Our target is an Hpt domain-containing protein from Poseidonocella sedimentorum: MGKVSELRRTECAGLEAAPLEILTRVLDPYQAEEVLCNALEELAVRLGHLERICAARDEAGIRMAASGVSKVAGRLGMIRLVQVAGDLQQSLSNDDQVARAAIEARLMRLGEASLMAFWERQEYGC

We start from this 63-residue minibinder: MSFLHRVLIIILAINPKRKHILKKHNITREIFEEVVRDLEKDGDIDSEKAEKLRRIGLEYYDS

Co-folded model of the target and the binder:
Amino acid sequence: MGKVSELRRTECAGLEAAPLEILTRVLDPYQAEEVLCNALEELAVRLGHLERICAARDEAGIRMAASGVSKVAGRLGMIRLVQVAGDLQQSLSNDDQVARAAIEARLMRLGEASLMAFWERQEYGC
Amino acid sequence: MSFLHRVLIIILAINPKRKHILKKHNITREIFEEVVRDLEKDGDIDSEKAEKLRRIGLEYYDS
């Protein structure tokens, strides 16, 4: 049974159409591009804010900021980033600062990587 | 090097028409050049991508 789970991993995790991708099909190209880039800028600002709040160890702030990252990432179809933002939120129920810090670092790296993947997708997948 | 600056410059590469983010977020020529250098040094972008970003910066900061 493990093989079936492995083979369906990529099909289940990353194949749903992103909400913004669906929206771009009903907008003219310039409106669609504006909506997408506004969401990307919002994601960047929210990730920067989360980084600062994590450094301050404000747990309530971290939960809310991670939720905001998750929502924007979901609209962009960044499924992996949504999962890690969820992991950060769950880690706040554990009193384990080392685990939380590791998830925070992973989230920031994945955020940058996800934006880089968007750039590469436009260059090669358009 | 600010995380925000790195991701904003990546966003500018995604849509070069949004150069206004450089002024909005106070990204100076020096910051822009440092970010591109660091992205290339870290292996996050190849030389082709780095050249594209440098051209965008030249067009904006020299205008």

The site is a helical surface where the target's hydrophobic Leu40, Ala44, Leu47, Leu115, Met116 and Trp119 lie among acidic residues, including Glu33, Glu41, Glu112 and Glu123. The binder lays its first helix along this surface, with its loops and helices 2 and 4 adding contacts. All structures and binding effects here are computed estimates, untested by experiment. Each step mutates the best design so far and is judged against it.

We begin in helix 1 with Ile10→Leu. Relative to the starting design, it is predicted to strongly disfavor complex formation. Ile10 rests against the target's Glu112, Leu115 and Met116, whereas the leucine variant cannot be placed reliably on the target. The two side chains are equally large, so the position of the branch may matter. We keep isoleucine.

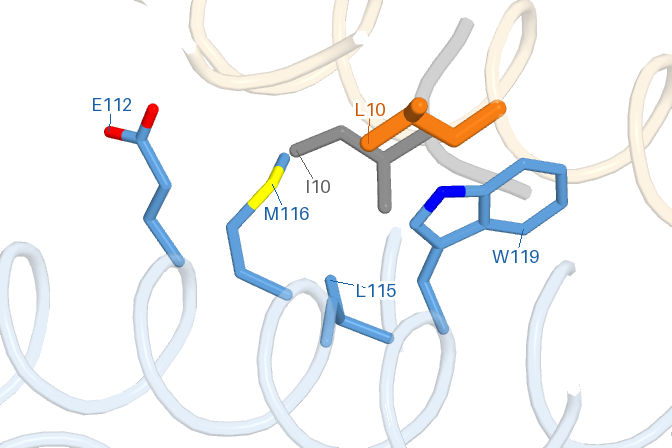
Ile10→Leu, with the old side chain in gray, the new in orange, and target Glu112, Leu115, Met116 and Trp119 in blue. Dashes in these pictures mark polar contacts in a single prediction; the discussion ignores those that don't recur across predictions.

Grafting Arg18→Lys + Lys23→Glu onto the starting design leaves its modeled grip about unchanged. In the loop, Lys18 preserves arginine's contact with target Cys37 and its hydrogen bond to Asn38, but gives up the salt bridge to Glu41. Position 23, in helix 2, makes no lasting contact either way. That salt bridge may be dispensable, but the pair is not carried forward.

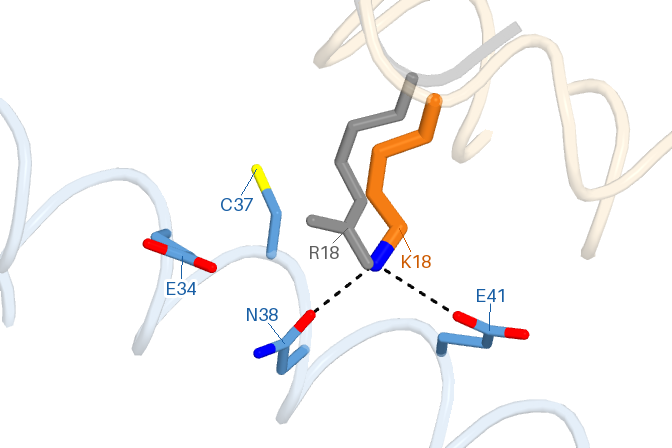
Arg18→Lys beside target Glu34, Cys37, Asn38 and Glu41.

Carrying Leu8→Glu + Ile14→Val, the design is expected to bind far more weakly. In helix 1, Leu8 only grazes target Glu41 and Ala44, while Ile14 sits against Leu40 and Trp119. The variant has no dependable binding arrangement. An acid near target Glu41 could be responsible, as could a shorter hydrophobic side chain at position 14, and we drop both.

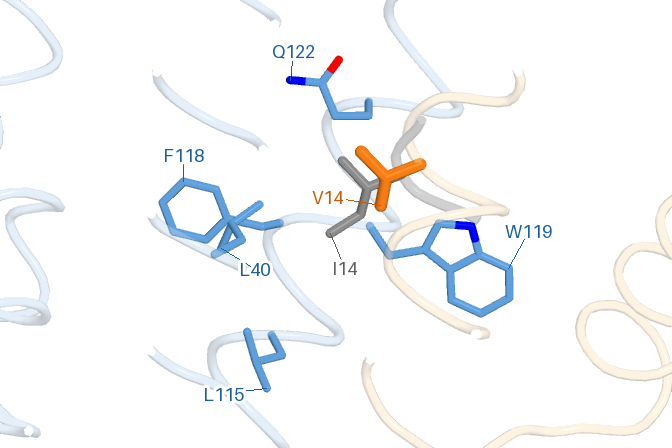
Ile14→Val among target Leu40, Leu115, Phe118, Trp119 and Gln122.

For Ile10→Trp, the predicted outcome is a loss of engagement. The indole keeps contact with target Met116 and reaches Trp119, but leaves Glu112 and Leu115. The binder shifts, and its Val7, Ala13 and Ile14 part from target Glu112, Trp119 and Leu40, respectively. The ring is probably too bulky for the helix to sit as before.

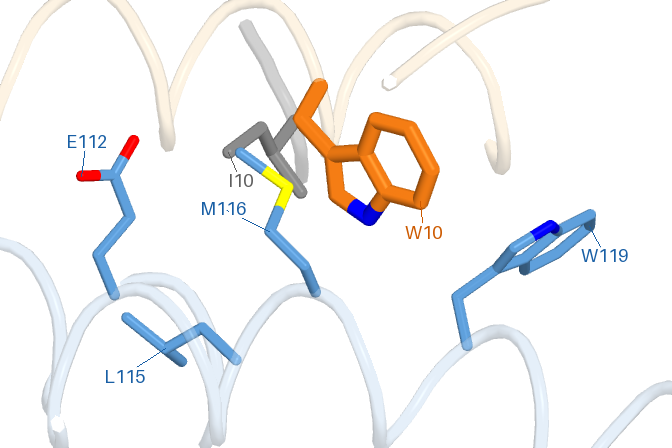
Ile10→Trp with target Glu112, Leu115, Met116 and Trp119.

Next we model Phe3→Asp, and it appears to impair binding severely. Near the start of helix 1, Phe3 lies against target Leu47, Glu51 and Met108. With aspartate, no convincing complex emerges. A plausible reading is that we have removed a broad nonpolar surface and brought a negative charge up to a glutamate.

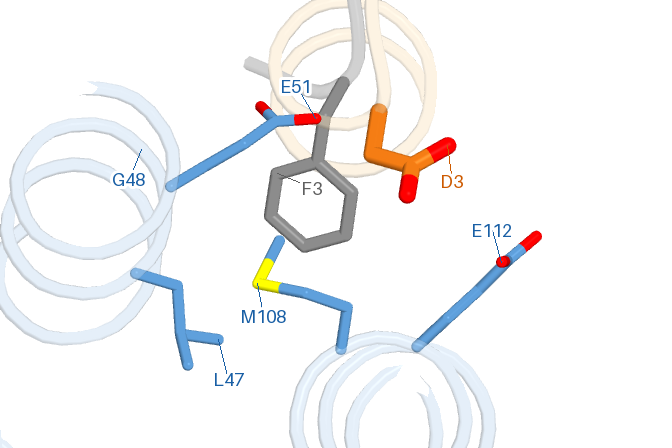
Phe3→Asp near target Leu47, Glu51 and Met108.

Ala13→Phe leaves us with a much weaker predicted binder. The methyl group of Ala13, also in helix 1, touches target Trp119, and the phenylalanine variant finds no clear seat. Pairing two aromatic rings can be favorable, but it takes space, and this spot probably has too little.

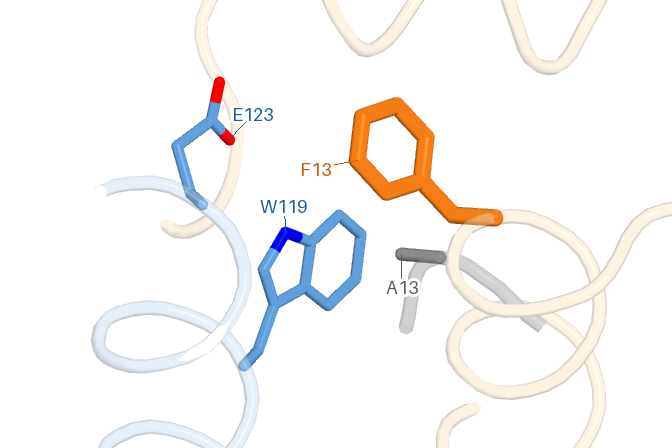
Ala13→Phe beside target Trp119 and Glu123.

Relative to the best design so far, still our starting sequence, Leu4→Asn + Lys52→Arg seems to disfavor the modeled complex. In helix 1, position 4 trades contact with target Ala44 for Gly48. In helix 4, arginine keeps lysine's salt bridge to target Glu123. Losing leucine's hydrophobic surface is a possible cause, but this step cannot separate the two mutations.

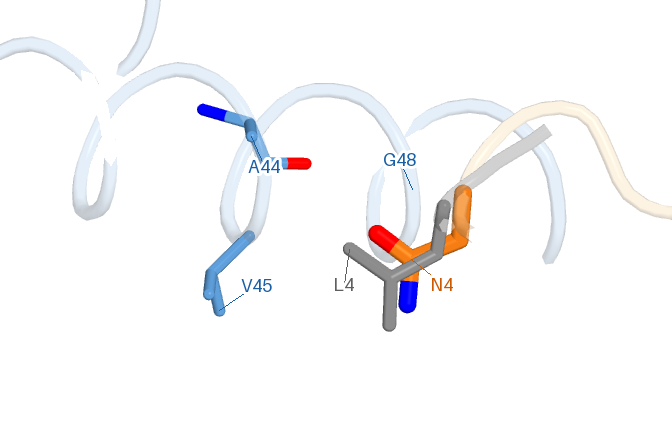
Leu4→Asn with target Ala44, Val45 and Gly48.

Grafting Asp44→Val onto the design improves its predicted grip. The binder's loop had held Asp44 close to target Glu112, setting two negative charges side by side. Valine instead nestles against Glu112 and Met116. Binder Leu8 also meets target Ala44, and binder Lys49 gains contact with Met116 and a salt bridge to Glu120. Relief of repulsion is a likely explanation, and we carry Val44 forward.

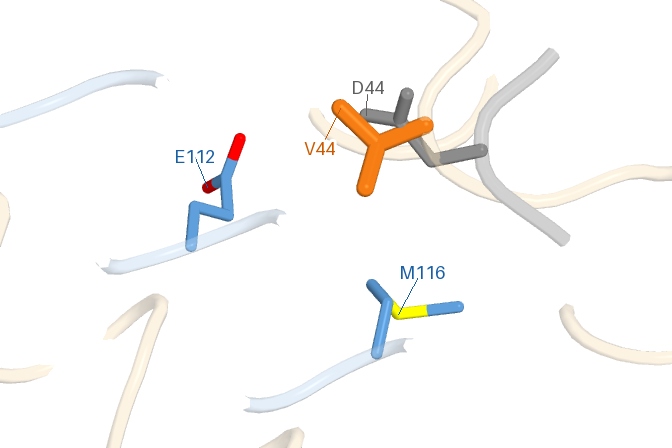
Asp44→Val beside target Glu112 and Met116.

With Leu4→Val + Ile10→Val, the binder is predicted to be far weaker than this new best. Position 4 moves from target Ala44 and Val45 to Gly48. Position 10 lets go of target Glu112 and Leu115, touching Met116 and Trp119, while binder Ile11 and Ile14 lose target Leu115 and Leu40. Shortening both side chains seems to unsettle the helix, though we cannot apportion the blame.

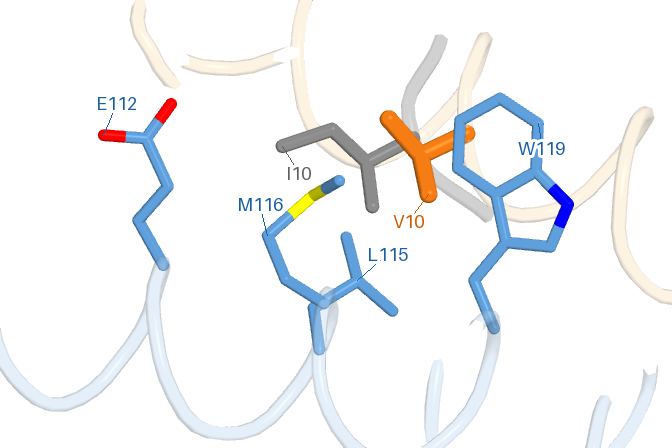
Ile10→Val among target Glu112, Leu115, Met116 and Trp119.

The computed outcome of Leu39→Ala is a large loss of engagement. Leu39, in helix 3, only brushes target Glu112, and alanine makes no consistent contact, so direct interactions hardly explain this. Yet binder Phe3, Leu8 and Ile10 lose target Glu51, Ala44 and Glu112, respectively. Perhaps Leu39 supports helix 1 from within the binder.

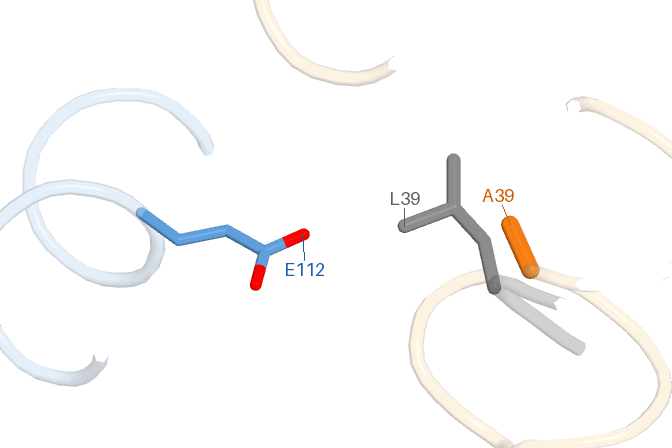
Leu39→Ala near target Glu112.

Now we model Lys49→Val, which appears to impair binding greatly. From helix 4, Lys49 stretches along target Met116, Trp119 and Glu120, pairing its charge with that glutamate. The variant's position on the target is uncertain. Lysine offers a long hydrocarbon stem with a positive tip, and short, neutral valine presumably replaces neither.

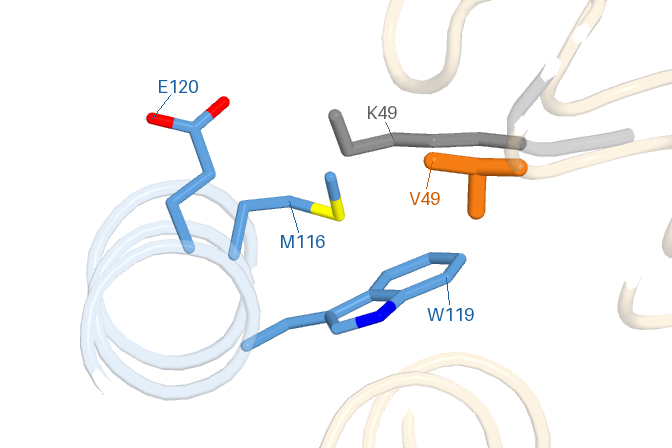
Lys49→Val, with the variant laid onto the earlier design's pose, beside target Met116, Trp119 and Glu120.

Arg6→Met + Ile10→Met makes for a far weaker binder in the prediction. In helix 1, Arg6 forms a salt bridge with target Glu112, which Met6 scarcely reaches. Met10 contacts target Met116 and Trp119 but loses Glu112 and Leu115, just as tryptophan and valine did. Either the missing charge pair or the altered packing could account for the loss.

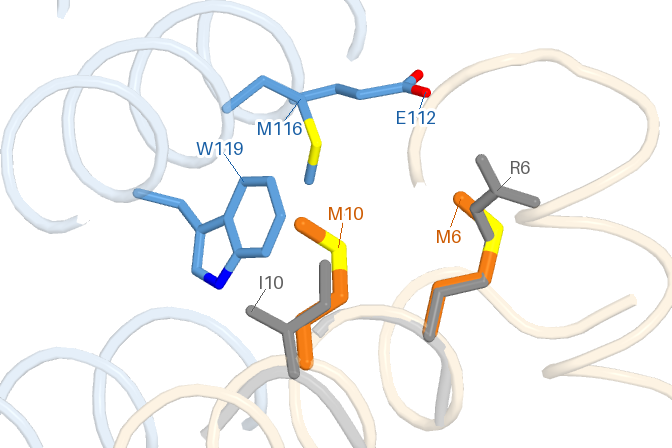
Arg6→Met + Ile10→Met, with the old binder laid onto the new pose, near target Glu112, Met116 and Trp119.

Relative to the best design so far, Leu53→Asp is predicted to disfavor complex formation heavily. Leu53, in helix 4, leans on target Trp119, and aspartate keeps no regular contact. Binder Leu8, Ile11 and Ile14 also come away from target Ala44, Leu115 and Leu40. A charge in this nonpolar cluster probably disturbs the neighboring helix too.

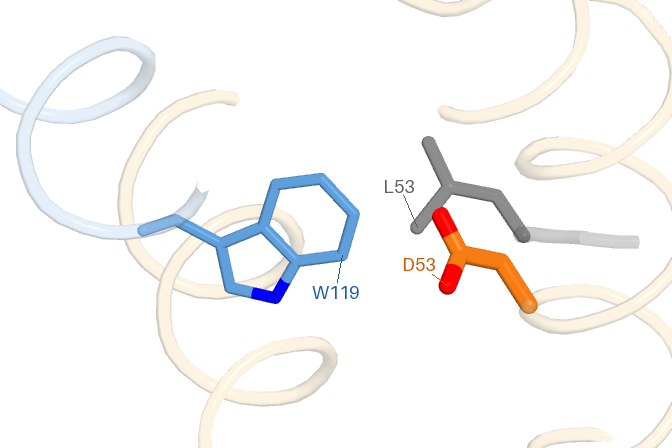
Leu53→Asp beside target Trp119.

Introducing Val44→Ser leaves the modeled grip essentially unchanged. Serine only skims target Arg9, Glu112 and Met116, giving up valine's closer fit against the latter two. Since that costs so little, the earlier gain probably came mostly from removing aspartate's charge. We stay with valine.

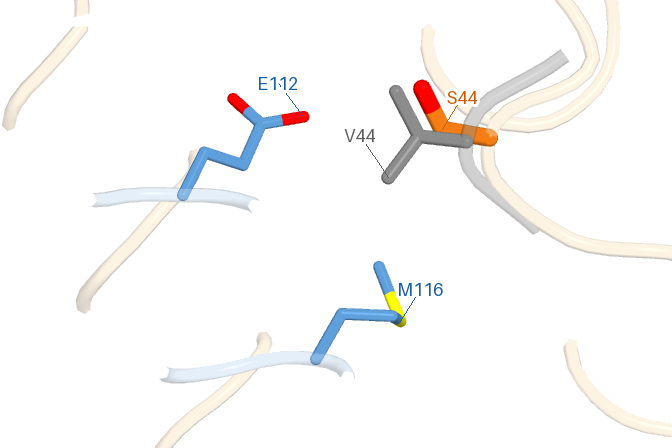
Val44→Ser with target Glu112 and Met116.

Carrying His25→Ile, the binder is expected to be much weaker. His25, in helix 2, forms a hydrogen bond with target Glu41, and without it the binder settles into no well-defined position. Isoleucine's side chain cannot donate that bond, which suggests that this spot needs a polar partner for the glutamate.

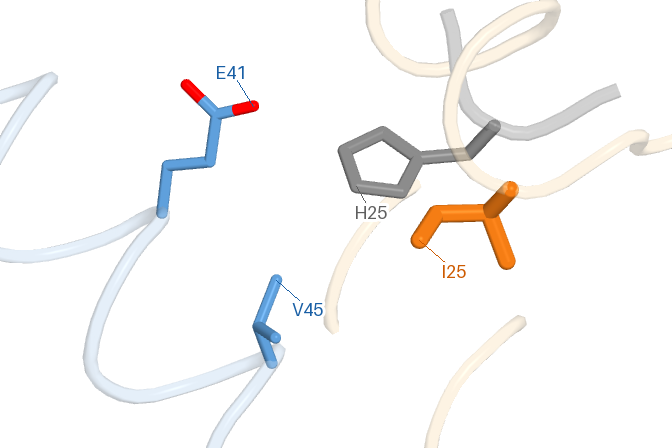
His25→Ile near target Glu41 and Val45.

For Arg18→Phe, the computed result is poorer engagement. The ring lies against target Cys37 and Asn38, but the hydrogen bond to Asn38 and the salt bridge to Glu41 disappear. Binder Ile11 also loses target Leu115. A rigid aromatic ring may fit this loop position poorly.

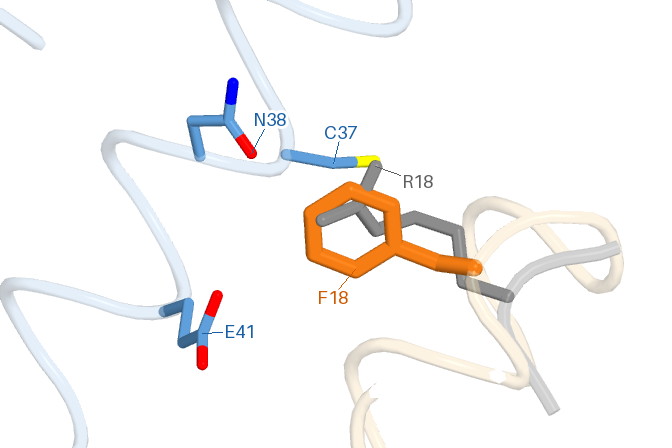
Arg18→Phe beside target Cys37, Asn38 and Glu41.

At the same position we model Arg18→Leu, and it appears to enhance binding. Leucine gives up the same polar bonds and touches only target Cys37. Elsewhere, binder Ile11 gains contact with target Glu41, binder Lys17 with Glu33, and binder Leu4 moves from target Ala44 and Val45 to Gly48. Lost polar bonds alone therefore seem unlikely to explain phenylalanine's result, and a more compact hydrophobic group may let the loop settle better. Leu18 joins Val44 in the design.

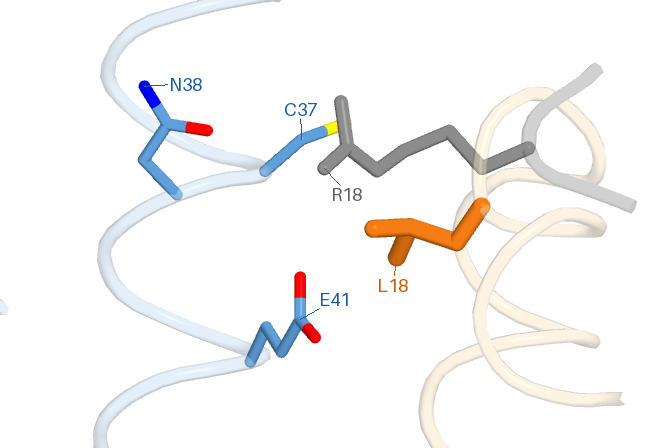
Arg18→Leu beside target Cys37, Asn38 and Glu41.

Leu4→Gln + Val7→Leu gives a stronger predicted binder than the best design so far. Gln4 keeps contact with target Gly48, adds Val45 and forms a hydrogen bond to target Arg52. Leu7 retains valine's contacts with target Ala44 and Leu115 and extends to Leu47 and Glu112. Binder Arg6 now also rests against Glu112, although binder His20 loses a hydrogen bond to Glu41. Longer reach may help at either position, and we keep the pair without knowing each one's share.

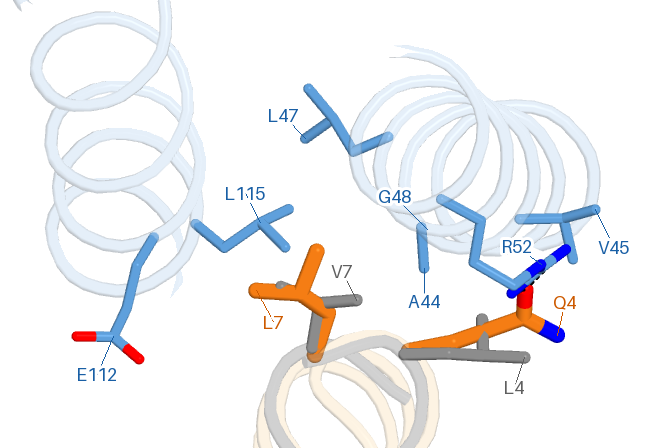
Leu4→Gln + Val7→Leu among target Ala44, Val45, Leu47, Gly48, Arg52, Glu112 and Leu115.

The best design overall carries Leu4→Gln + Val7→Leu + Arg18→Leu + Asp44→Val and is predicted to bind far better than the start: MSFQHRLLIIILAINPKLKHILKKHNITREIFEEVVRDLEKDGVIDSEKAEKLRRIGLEYYDS

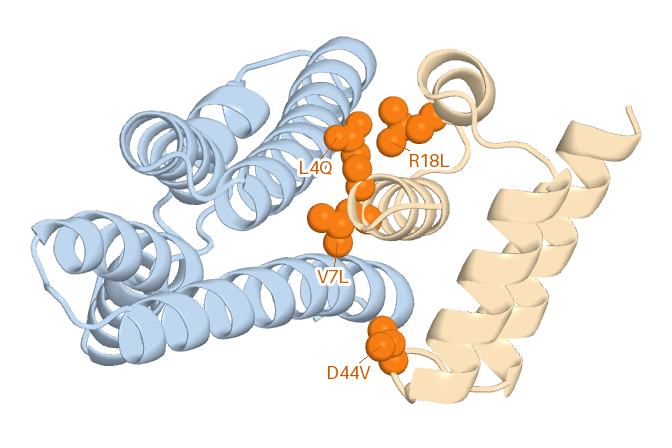
The whole final complex, with the target in pale blue, the binder in pale orange, and side chains that differ from the start as orange spheres.

So what does this target want? The predictions favor a closely fitted hydrophobic face on helix 1, made of Phe3, Leu7, Ile10, Ile11 and Ile14, over the target's Leu40, Leu47, Leu115 and Met116. Shape seems especially important at position 10, where every variant lacking isoleucine fares worse. Around target Trp119, they favor a small residue at binder position 13, a hydrophobic one at 53, and a long, positive one at 49 that also reaches target Glu120.

Along the polar edge, the favored design pairs its Arg6 with target Glu112, its Lys24 and His25 with Glu41, its Asn15 and Lys17 with Glu33, its Lys52 with Glu123, and its Gln4 with target Arg52. Of these, only His25 is probed alone. Leucine does best of the residues tried at binder position 18, and an uncharged valine or serine suits position 44. The predictions argue against acids at binder positions 3, 44 and 53, against aromatic bulk at 10, 13 and 18, and against trimming Leu39, however little of the target it touches.